The target was a DUF6894 domain-containing protein from Chelatococcus: MRYYFHLSTGREIVLDDCGLERSDLDEVRIEVMQAIEELRDENPFANWDGWRFDVTDATGSRLFSVFLTTPLH

The starting nanobody, numbered sequentially rather than by an antibody scheme, was: QVQLQESGGGLVQAGGSLRLSCAASAAIFIFSTMGWYRQAPGKERAAAAAASRGGDTTAADSVKGRFTISRDNAKNTVYLQMNSLKPEDTAVYYCAAEREFIFPKTYWGQGTQVTVSS

Computed backbone of the complex, before any changes:
């Protein structure tokens, strides 16, 4: 299934027009959490308030959302 | 701190073939155009081939028709199939991931040596 990784910054939306093929949604959830961890590690002083990934299918239906401020494990 | 891992380099005779592989972390792979660059002795690093997130590919004129890039999204791996190798293809080959949004950044592998003997 193709998943689309849109980013909302609170002031603008960066749309993913390519998407990526993955086998299931649980894999996608794990990958998004890893991406958030990496972004926060690379930018330790950034203010992520209001920043959010919106993951959709090809129709634009939202499958889940994660704020970049989410607690990491 | 290995975020991209190249493999498959080595010594091969002119006219031969090699397949390079580059495995990336999922976080890097899902946001990046993947590519291969090469640096011959005494030369600047130059682009060889790239594969976009959507699957479009490009290749430098010097390798067009001989090198094929492919992208396996399920394995977070990009490959470079190198055919009809020439001594001029001798270089260190680097995998690269170009994150296109969210603070754009390029990640580089450590490089793998390809040597083509005449």
């Amino acid at each position: 299934m193709r998943y689309y990784f849109h980013l909302s910054t609170g002031r603008e939306i960066v749309l993913d027009d390519c998407g990526l093929e993955r086998s299931d949604l649980d894999e996608v959830r794990i990958e998004v959490m890893q991406a958030i961890e990496e972004l926060r590690d690379e930018n330790p002083f950034a203010n992520w308030d209001g920043w959010r990934f919106d993951v959709t299918d090809a129709t634009g239906s939202r499958l889940f959302s994660v704020f970049l401020t989410t607690p990491l494990h | 701190q290995v975020q991209l891992q190249e493999s498959g380099g080595g010594l091969v005779q002119a006219g031969g073939s090699l397949r390079l592989s580059c495995a990336a972390s999922a976080a890097i792979f899902i946001f990046s155009t993947m590519g291969w660059y090469r640096q011959a002795p005494g030369k600047e690093r130059a682009a060889a081939a790239a594969a976009s997130r959507g699957g479009d590919t490009t290749a430098a004129d010097s390798v067009k028709g001989r090198f094929t890039i492919s992208r396996d999204n399920a394995k977070n791996t990009v490959y470079l199939q190198m055919n009809s190798l020439k001594p001029e293809d001798t270089a260190v080959y680097y995998c690269a991931a170009e994150r296109e949004f969210i603070f754009p950044k390029t990640y580089w592998g450590q490089g793998t040596q390809v040597t083509v003997s005449s």

All structures and outcomes here came from computation, not from experiment.

## Design 1: Phe101Gly

Swapping in Phe101Gly gave a weaker predicted binder. In the parent sequence, this CDR3 phenylalanine rested against Val14 in a target loop, whereas the variant could not be placed reliably. Glycine removes the side chain and loosens the backbone, and either effect may have mattered.

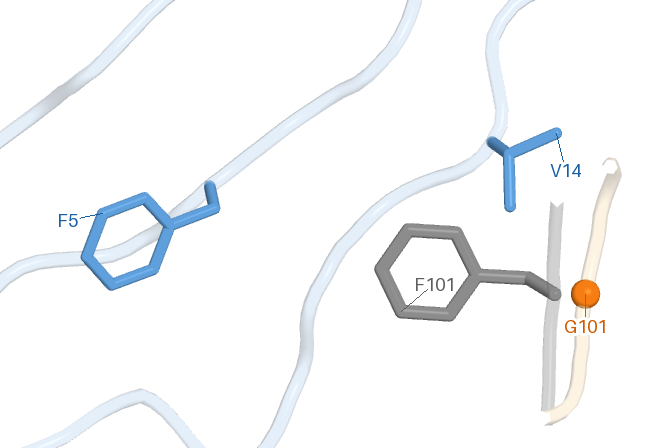
Phe101Gly laid onto the parent's pose near target Phe5 and Val14, with the old side chain gray, the new residue orange and the target's residues blue. Here and below, any dashes link polar atoms that lie close in one sampled model; the description keeps to bonds found in a majority of the models.

## Design 2: Ile30Phe

By the model's reckoning, the Ile30Phe variant bound more weakly than the parent sequence. Ile30, in CDR1, had sat between Leu20 on a target strand and Glu31 on the target helix. With phenylalanine the binding mode became uncertain, perhaps because a broad, rigid ring did not fit that space.

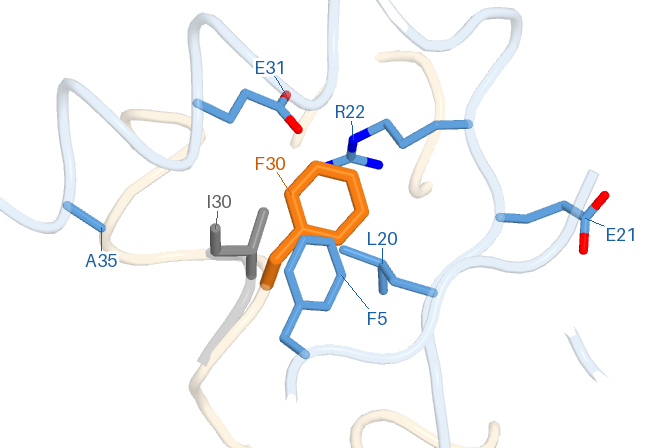
Ile30Phe laid onto the parent's pose near target Phe5, Leu20, Arg22 and Glu31.

## Design 3: Ile102Leu

Following Ile102Leu, the target was predicted to be bound less well. Ile102, in CDR3, had nestled among the target's hydrophobic Leu7, Leu39 and Phe53, and the leucine variant found no dependable fit. The two residues are the same size but branch at different carbons, so shape seemed to matter here.

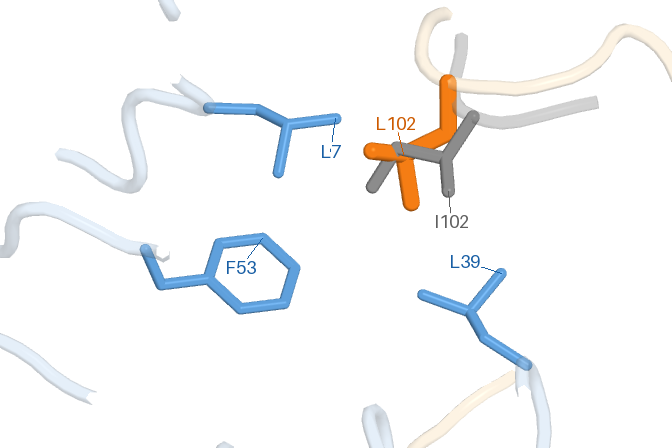
Ile102Leu with target Leu7, Leu39 and Phe53.

## Design 4: Arg99Gly/Phe103Leu

The CDR3 pair Arg99Gly/Phe103Leu underperformed the parent sequence in the prediction. Arg99 had formed a salt bridge with target Glu42, while Phe103 had lain against target Asn43, Trp48 and Trp51. The variant's position was unresolved. Losing a charge that complemented the acidic helix was a plausible cost, but neither edit could be blamed individually.

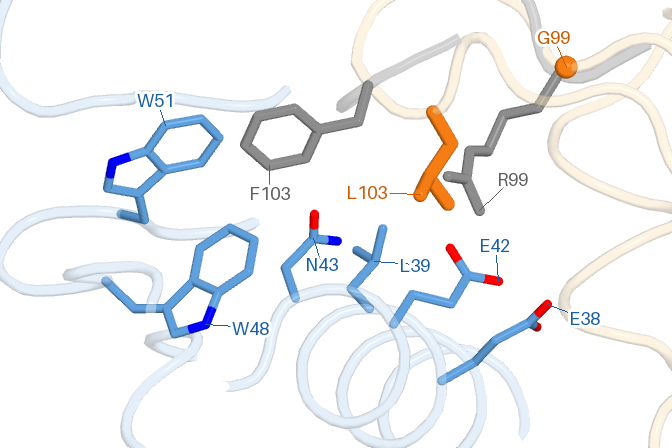
Arg99Gly/Phe103Leu laid onto the parent's pose near target Glu42, Asn43, Trp48 and Trp51.

## Design 5: Asp56Thr/Phe101Gly

Asp56Thr/Phe101Gly was strongly unfavorable for predicted binding. Glycine again removed the side chain that had met target Val14, and no trustworthy complex emerged. The drop was larger than with Phe101Gly alone, suggesting an added cost from Asp56Thr in CDR2. The contacts did not explain this, since Asp56 had no consistent partner on the target.

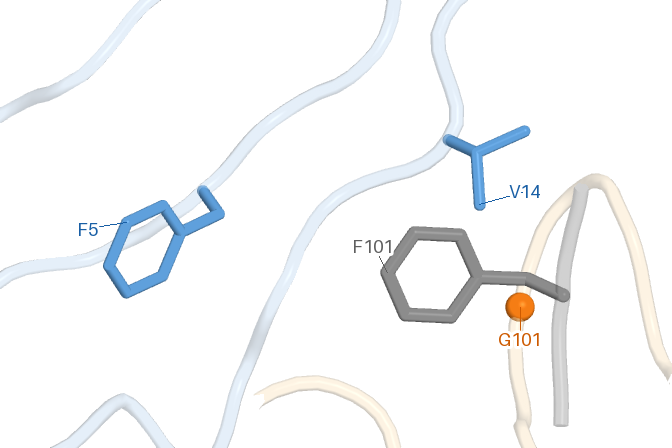
Phe101Gly from this design, laid onto the parent's pose near target Phe5 and Val14.

## Design 6: Phe103Trp

With Phe103Trp swapped in, the nanobody ended up a weaker predicted binder. The phenylalanine had touched target Asn43, Trp48 and Trp51, but the tryptophan variant had no well-defined placement. Although another indole might seem a natural partner for those tryptophans, it may simply have been too bulky.

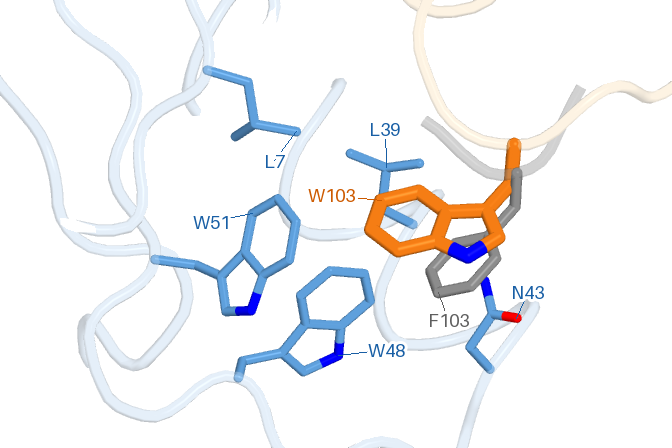
Phe103Trp with target Leu39, Asn43, Trp48 and Trp51.

## Design 7: Tyr107Leu

The model judged the Tyr107Leu variant a weaker binder than the parent sequence. Tyr107, in CDR3, had hydrogen-bonded to Glu38 and Glu42 on the target helix, and without it the docking was uncertain. Leucine has no hydroxyl to offer a carboxylate, which probably made it a poor match.

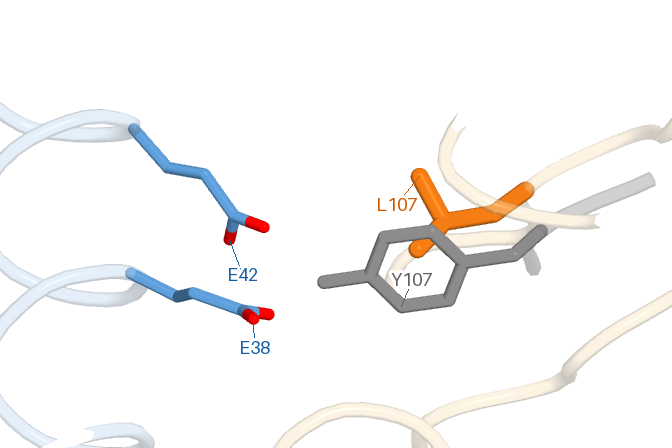
Tyr107Leu with target Glu38 and Glu42.

## Design 8: Ile102Arg/Phe103Leu

After Ile102Arg/Phe103Leu, modelled binding was worse than the parent's, and the complex was poorly defined. Arginine replaced the isoleucine that had met target Leu7, Leu39 and Phe53, while leucine replaced the ring beside target Asn43, Trp48 and Trp51. Burying a charge among hydrophobic residues is usually costly, though this design did not separate the two effects.

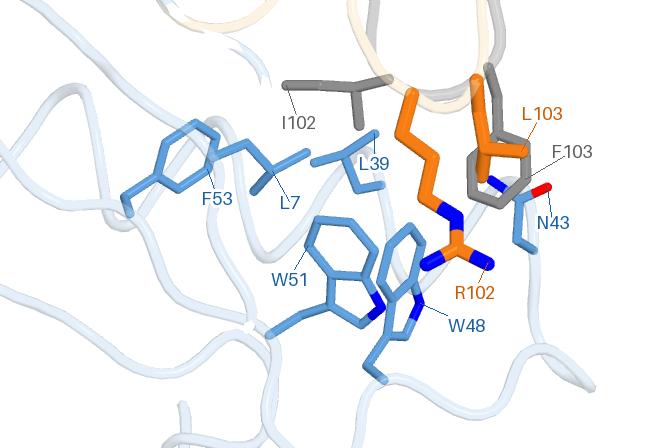
Ile102Arg/Phe103Leu with target Leu7, Leu39, Trp48, Trp51 and Phe53.

## Design 9: Ala27His

Ala27His outperformed the parent sequence in predicted binding. This CDR1 alanine had faced Gln34, Ala35 and Glu38 on the target helix. Histidine kept those contacts and added a hydrogen bond to Glu38, a likely source of the gain, since its ring can donate to a carboxylate. Elsewhere, binder Arg53 settled against target Leu20, and binder Phe103 lost touch with target Asn43. This design became the parent sequence.

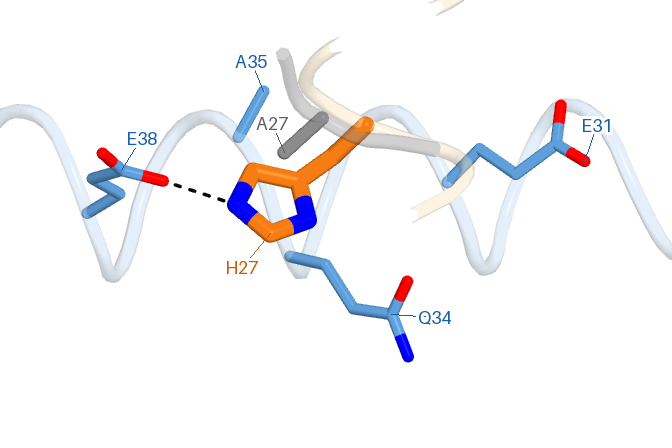
Ala27His with target Glu31, Gln34, Ala35 and Glu38.

## Design 10: Phe101Ile

Phe101Ile was neutral for predicted binding. Where phenylalanine had leaned on target Val14, isoleucine only grazed Phe5, Leu7 and Val14. Binder Gln3 gained a hydrogen bond to target Glu38, while binder Arg53 drew away from target Leu20. Position 101 apparently did not need a ring, even though glycine had fared poorly. The edit was not kept.

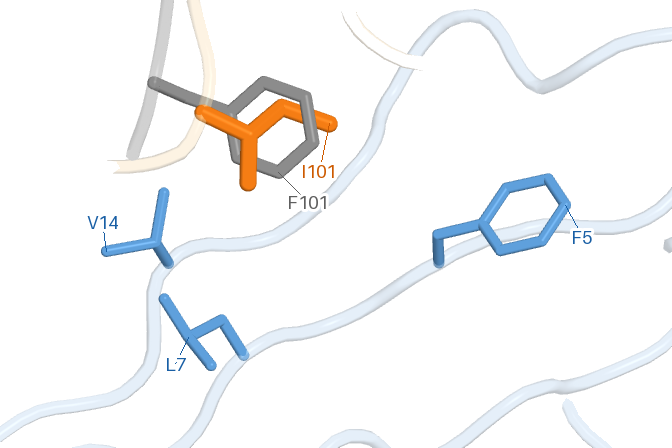
Phe101Ile with target Phe5, Leu7 and Val14.

## Design 11: Gly54Trp

Swapping in Gly54Trp left a far weaker predicted binder. Gly54, in CDR2, had just brushed target Arg2, Cys18 and Gly19, and the tryptophan variant could not be positioned with any certainty. The large side chain may have crowded the target, or the loop may have needed a backbone shape that glycine adopts easily.

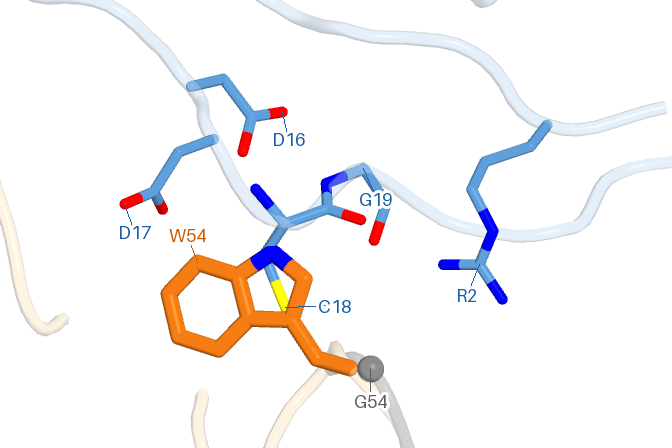
Gly54Trp laid onto the parent's pose near target Arg2, Asp16, Cys18 and Gly19.

## Design 12: Ile102Glu

By the model's estimate, the Ile102Glu variant bound much more weakly than the parent sequence. Isoleucine's fit against target Leu7, Leu39 and Phe53 gave way to an unresolved complex. A carboxylate there would have to shed water with little in return, and the target's overall negative charge may have added to the penalty.

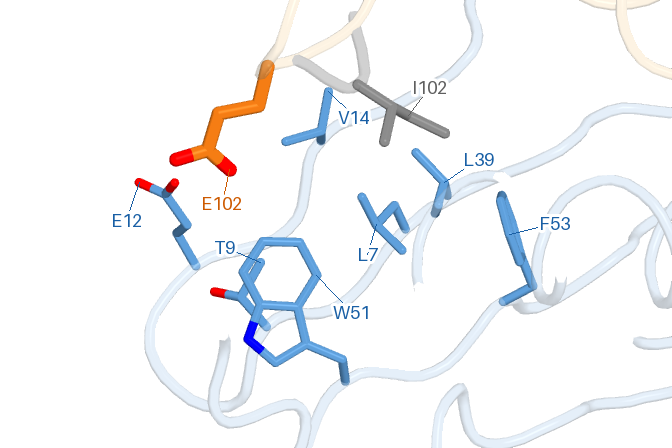
Ile102Glu laid onto the parent's pose near target Leu7, Glu12, Leu39 and Phe53.

## Design 13: Phe101Ile/Phe103Leu

Following Phe101Ile/Phe103Leu, the target was predicted to be bound better than by the parent sequence. Position 101 traded its contact with target Val14 for one with Asp16. At position 103, phenylalanine had touched target Leu39, Trp48 and Trp51, whereas leucine kept only Leu39.

Because Phe101Ile alone had been neutral, the gain pointed to Leu103, at least alongside Ile101. The reduced contacts did not explain it, though a slimmer CDR3 may have seated more comfortably. The result also suggested that Arg99Gly and Ile102Arg had been the liabilities in the earlier Leu103 designs, although those had a different parent. Both new edits were carried forward.

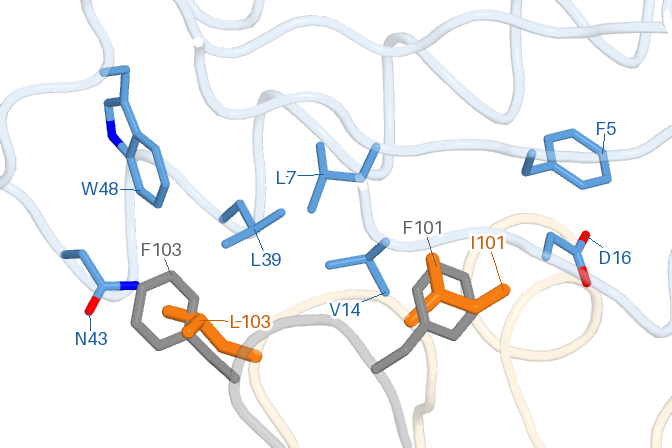
Phe101Ile/Phe103Leu with target Val14, Asp16, Leu39 and Trp48.

## Design 14: Ile30Leu

Set against the parent sequence, Ile30Leu came out ahead in predicted binding. Isoleucine had touched target Phe5, Leu20 and Glu31; leucine kept Phe5 and Leu20 but reached Arg22 instead of Glu31. The backbone of binder Ala26 gained a hydrogen bond to target Arg22, binder Arg53 met target Gly19, and binder Arg99 added a salt bridge to target Glu38. Binder Ile102 lost contact with target Leu7.

Moving the branch outward by one carbon seemed to settle CDR1 against the target's strands without the bulk of phenylalanine. This design became the parent sequence.

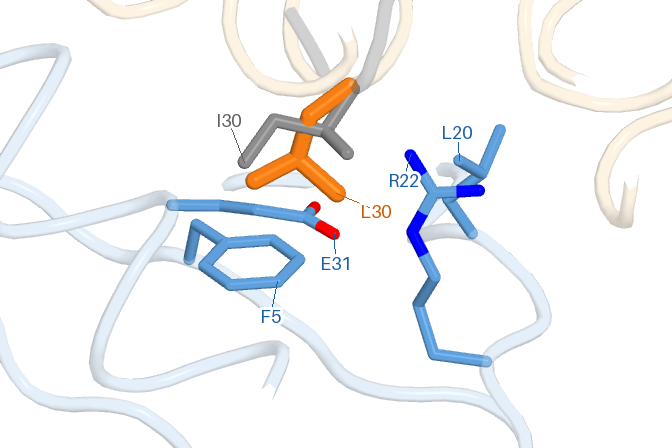
Ile30Leu with target Phe5, Leu20, Arg22 and Glu31.

## Design 15: Gly54Leu/Ile101Tyr

Gly54Leu/Ile101Tyr was unfavorable for predicted binding. Leu54 pressed against target Cys18, which glycine had only skimmed. Tyr101 kept isoleucine's contact with target Asp16, added Leu7 and Val14, and hydrogen-bonded to the backbone of target Phe5.

These local gains came with shifts elsewhere. Binder Ala26 lost its hydrogen bond to target Arg22 and moved from Glu31 toward Gln34 and Ala35, while binder Gln3 switched its hydrogen bond from target Glu38 to Glu42. The added bulk may have pushed the nanobody out of its preferred position, though either edit could have been responsible.

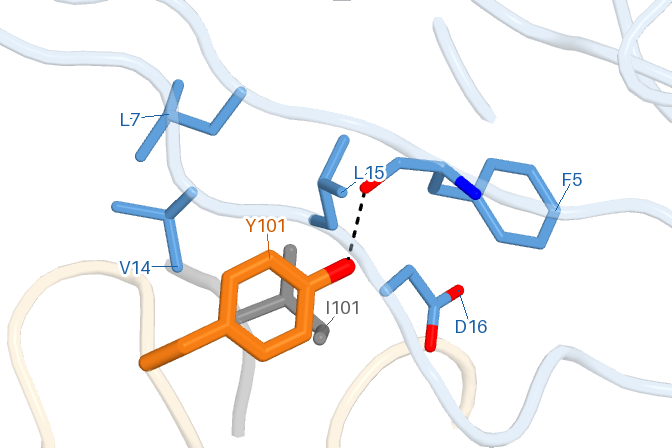
Ile101Tyr with target Phe5, Leu7, Val14 and Asp16.

## Design 16: Ala26Asp

With Ala26Asp in place, the nanobody was expected to bind far more weakly. This CDR1 alanine had rested on target Glu31 while its backbone hydrogen-bonded to target Arg22. The aspartate variant yielded no convincing arrangement. Despite the nearby arginine, repulsion from Glu31 probably dominated.

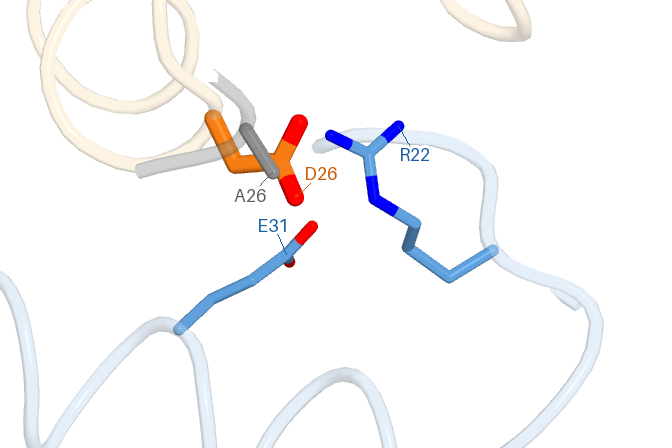
Ala26Asp with target Arg22 and Glu31.

## Design 17: Leu30Ile/Ile102Pro

The model rated the Leu30Ile/Ile102Pro variant a much weaker binder than the parent sequence. Ile30 retained target Phe5, Leu20 and Arg22 and added Glu31, while Pro102 retained target Leu39 and Phe53 and added Leu7. Binder Ile101 reached target Phe53, but binder Arg99 lost its salt bridge to target Glu38.

The contacts alone hardly explained so large a fall. Returning to Ile30 undid an earlier gain, and proline may have compounded that by constraining the CDR3 backbone. Neither edit was kept.

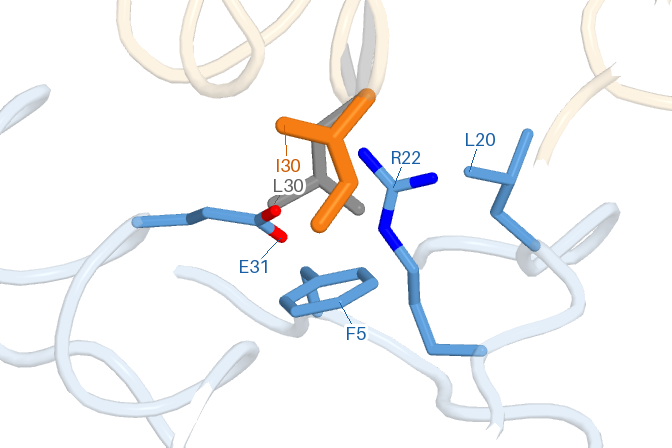
Leu30Ile with target Phe5, Leu20, Arg22 and Glu31.

## What the target wanted

The best design was design 14, carrying Ala27His/Ile30Leu/Phe101Ile/Phe103Leu. It had a confidently modelled interface and was predicted to bind far better than the starting nanobody.

Its sequence was: QVQLQESGGGLVQAGGSLRLSCAASAHIFLFSTMGWYRQAPGKERAAAAAASRGGDTTAADSVKGRFTISRDNAKNTVYLQMNSLKPEDTAVYYCAAEREIILPKTYWGQGTQVTVSS

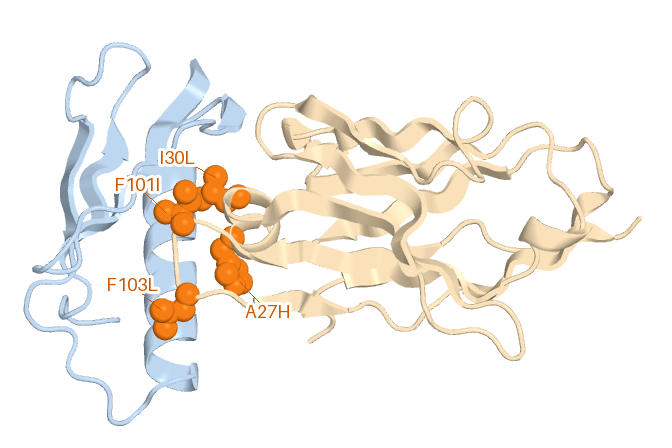
The whole final complex, with the target pale blue, the binder pale orange and the side chains that differ from the start as orange spheres.

The predictions favored hydrophobic side chains of the right shape at the center of the interface. Binder Leu30 suited the surface formed by target Phe5, Leu20 and Arg22, next to the unedited binder Phe31, which met target Phe5, Ala35 and Phe53. In CDR3, isoleucine was the best residue tried at 102, against target Leu39 and Phe53, and even leucine fell short there. Position 103 did best with leucine when paired with Ile101. Position 101 accepted isoleucine or phenylalanine, but not glycine.

Along the target's acidic helix, the predictions favored hydrogen-bond donors and positive charges. Binder His27, Tyr107 and Gln3 bonded to target Glu38, while binder Arg99 and Lys105 paired with both Glu38 and Glu42. On the other side, binder Arg53 paired with target Asp16, and the binder's Ala26 backbone and framework residues Asn73 and Asn76 held target Arg22. Of these polar side chains, only His27 and Tyr107 were tested by single edits.

The predictions argued for keeping Ala26 and Gly54 small, and for avoiding acids at 26 and 102, phenylalanine at 30 and tryptophan at 54 or 103. Arginine and proline at 102 also looked unpromising, though each came with another edit. Overall, they favored a snug aliphatic fit with polar partners for the target's charges over extra bulk.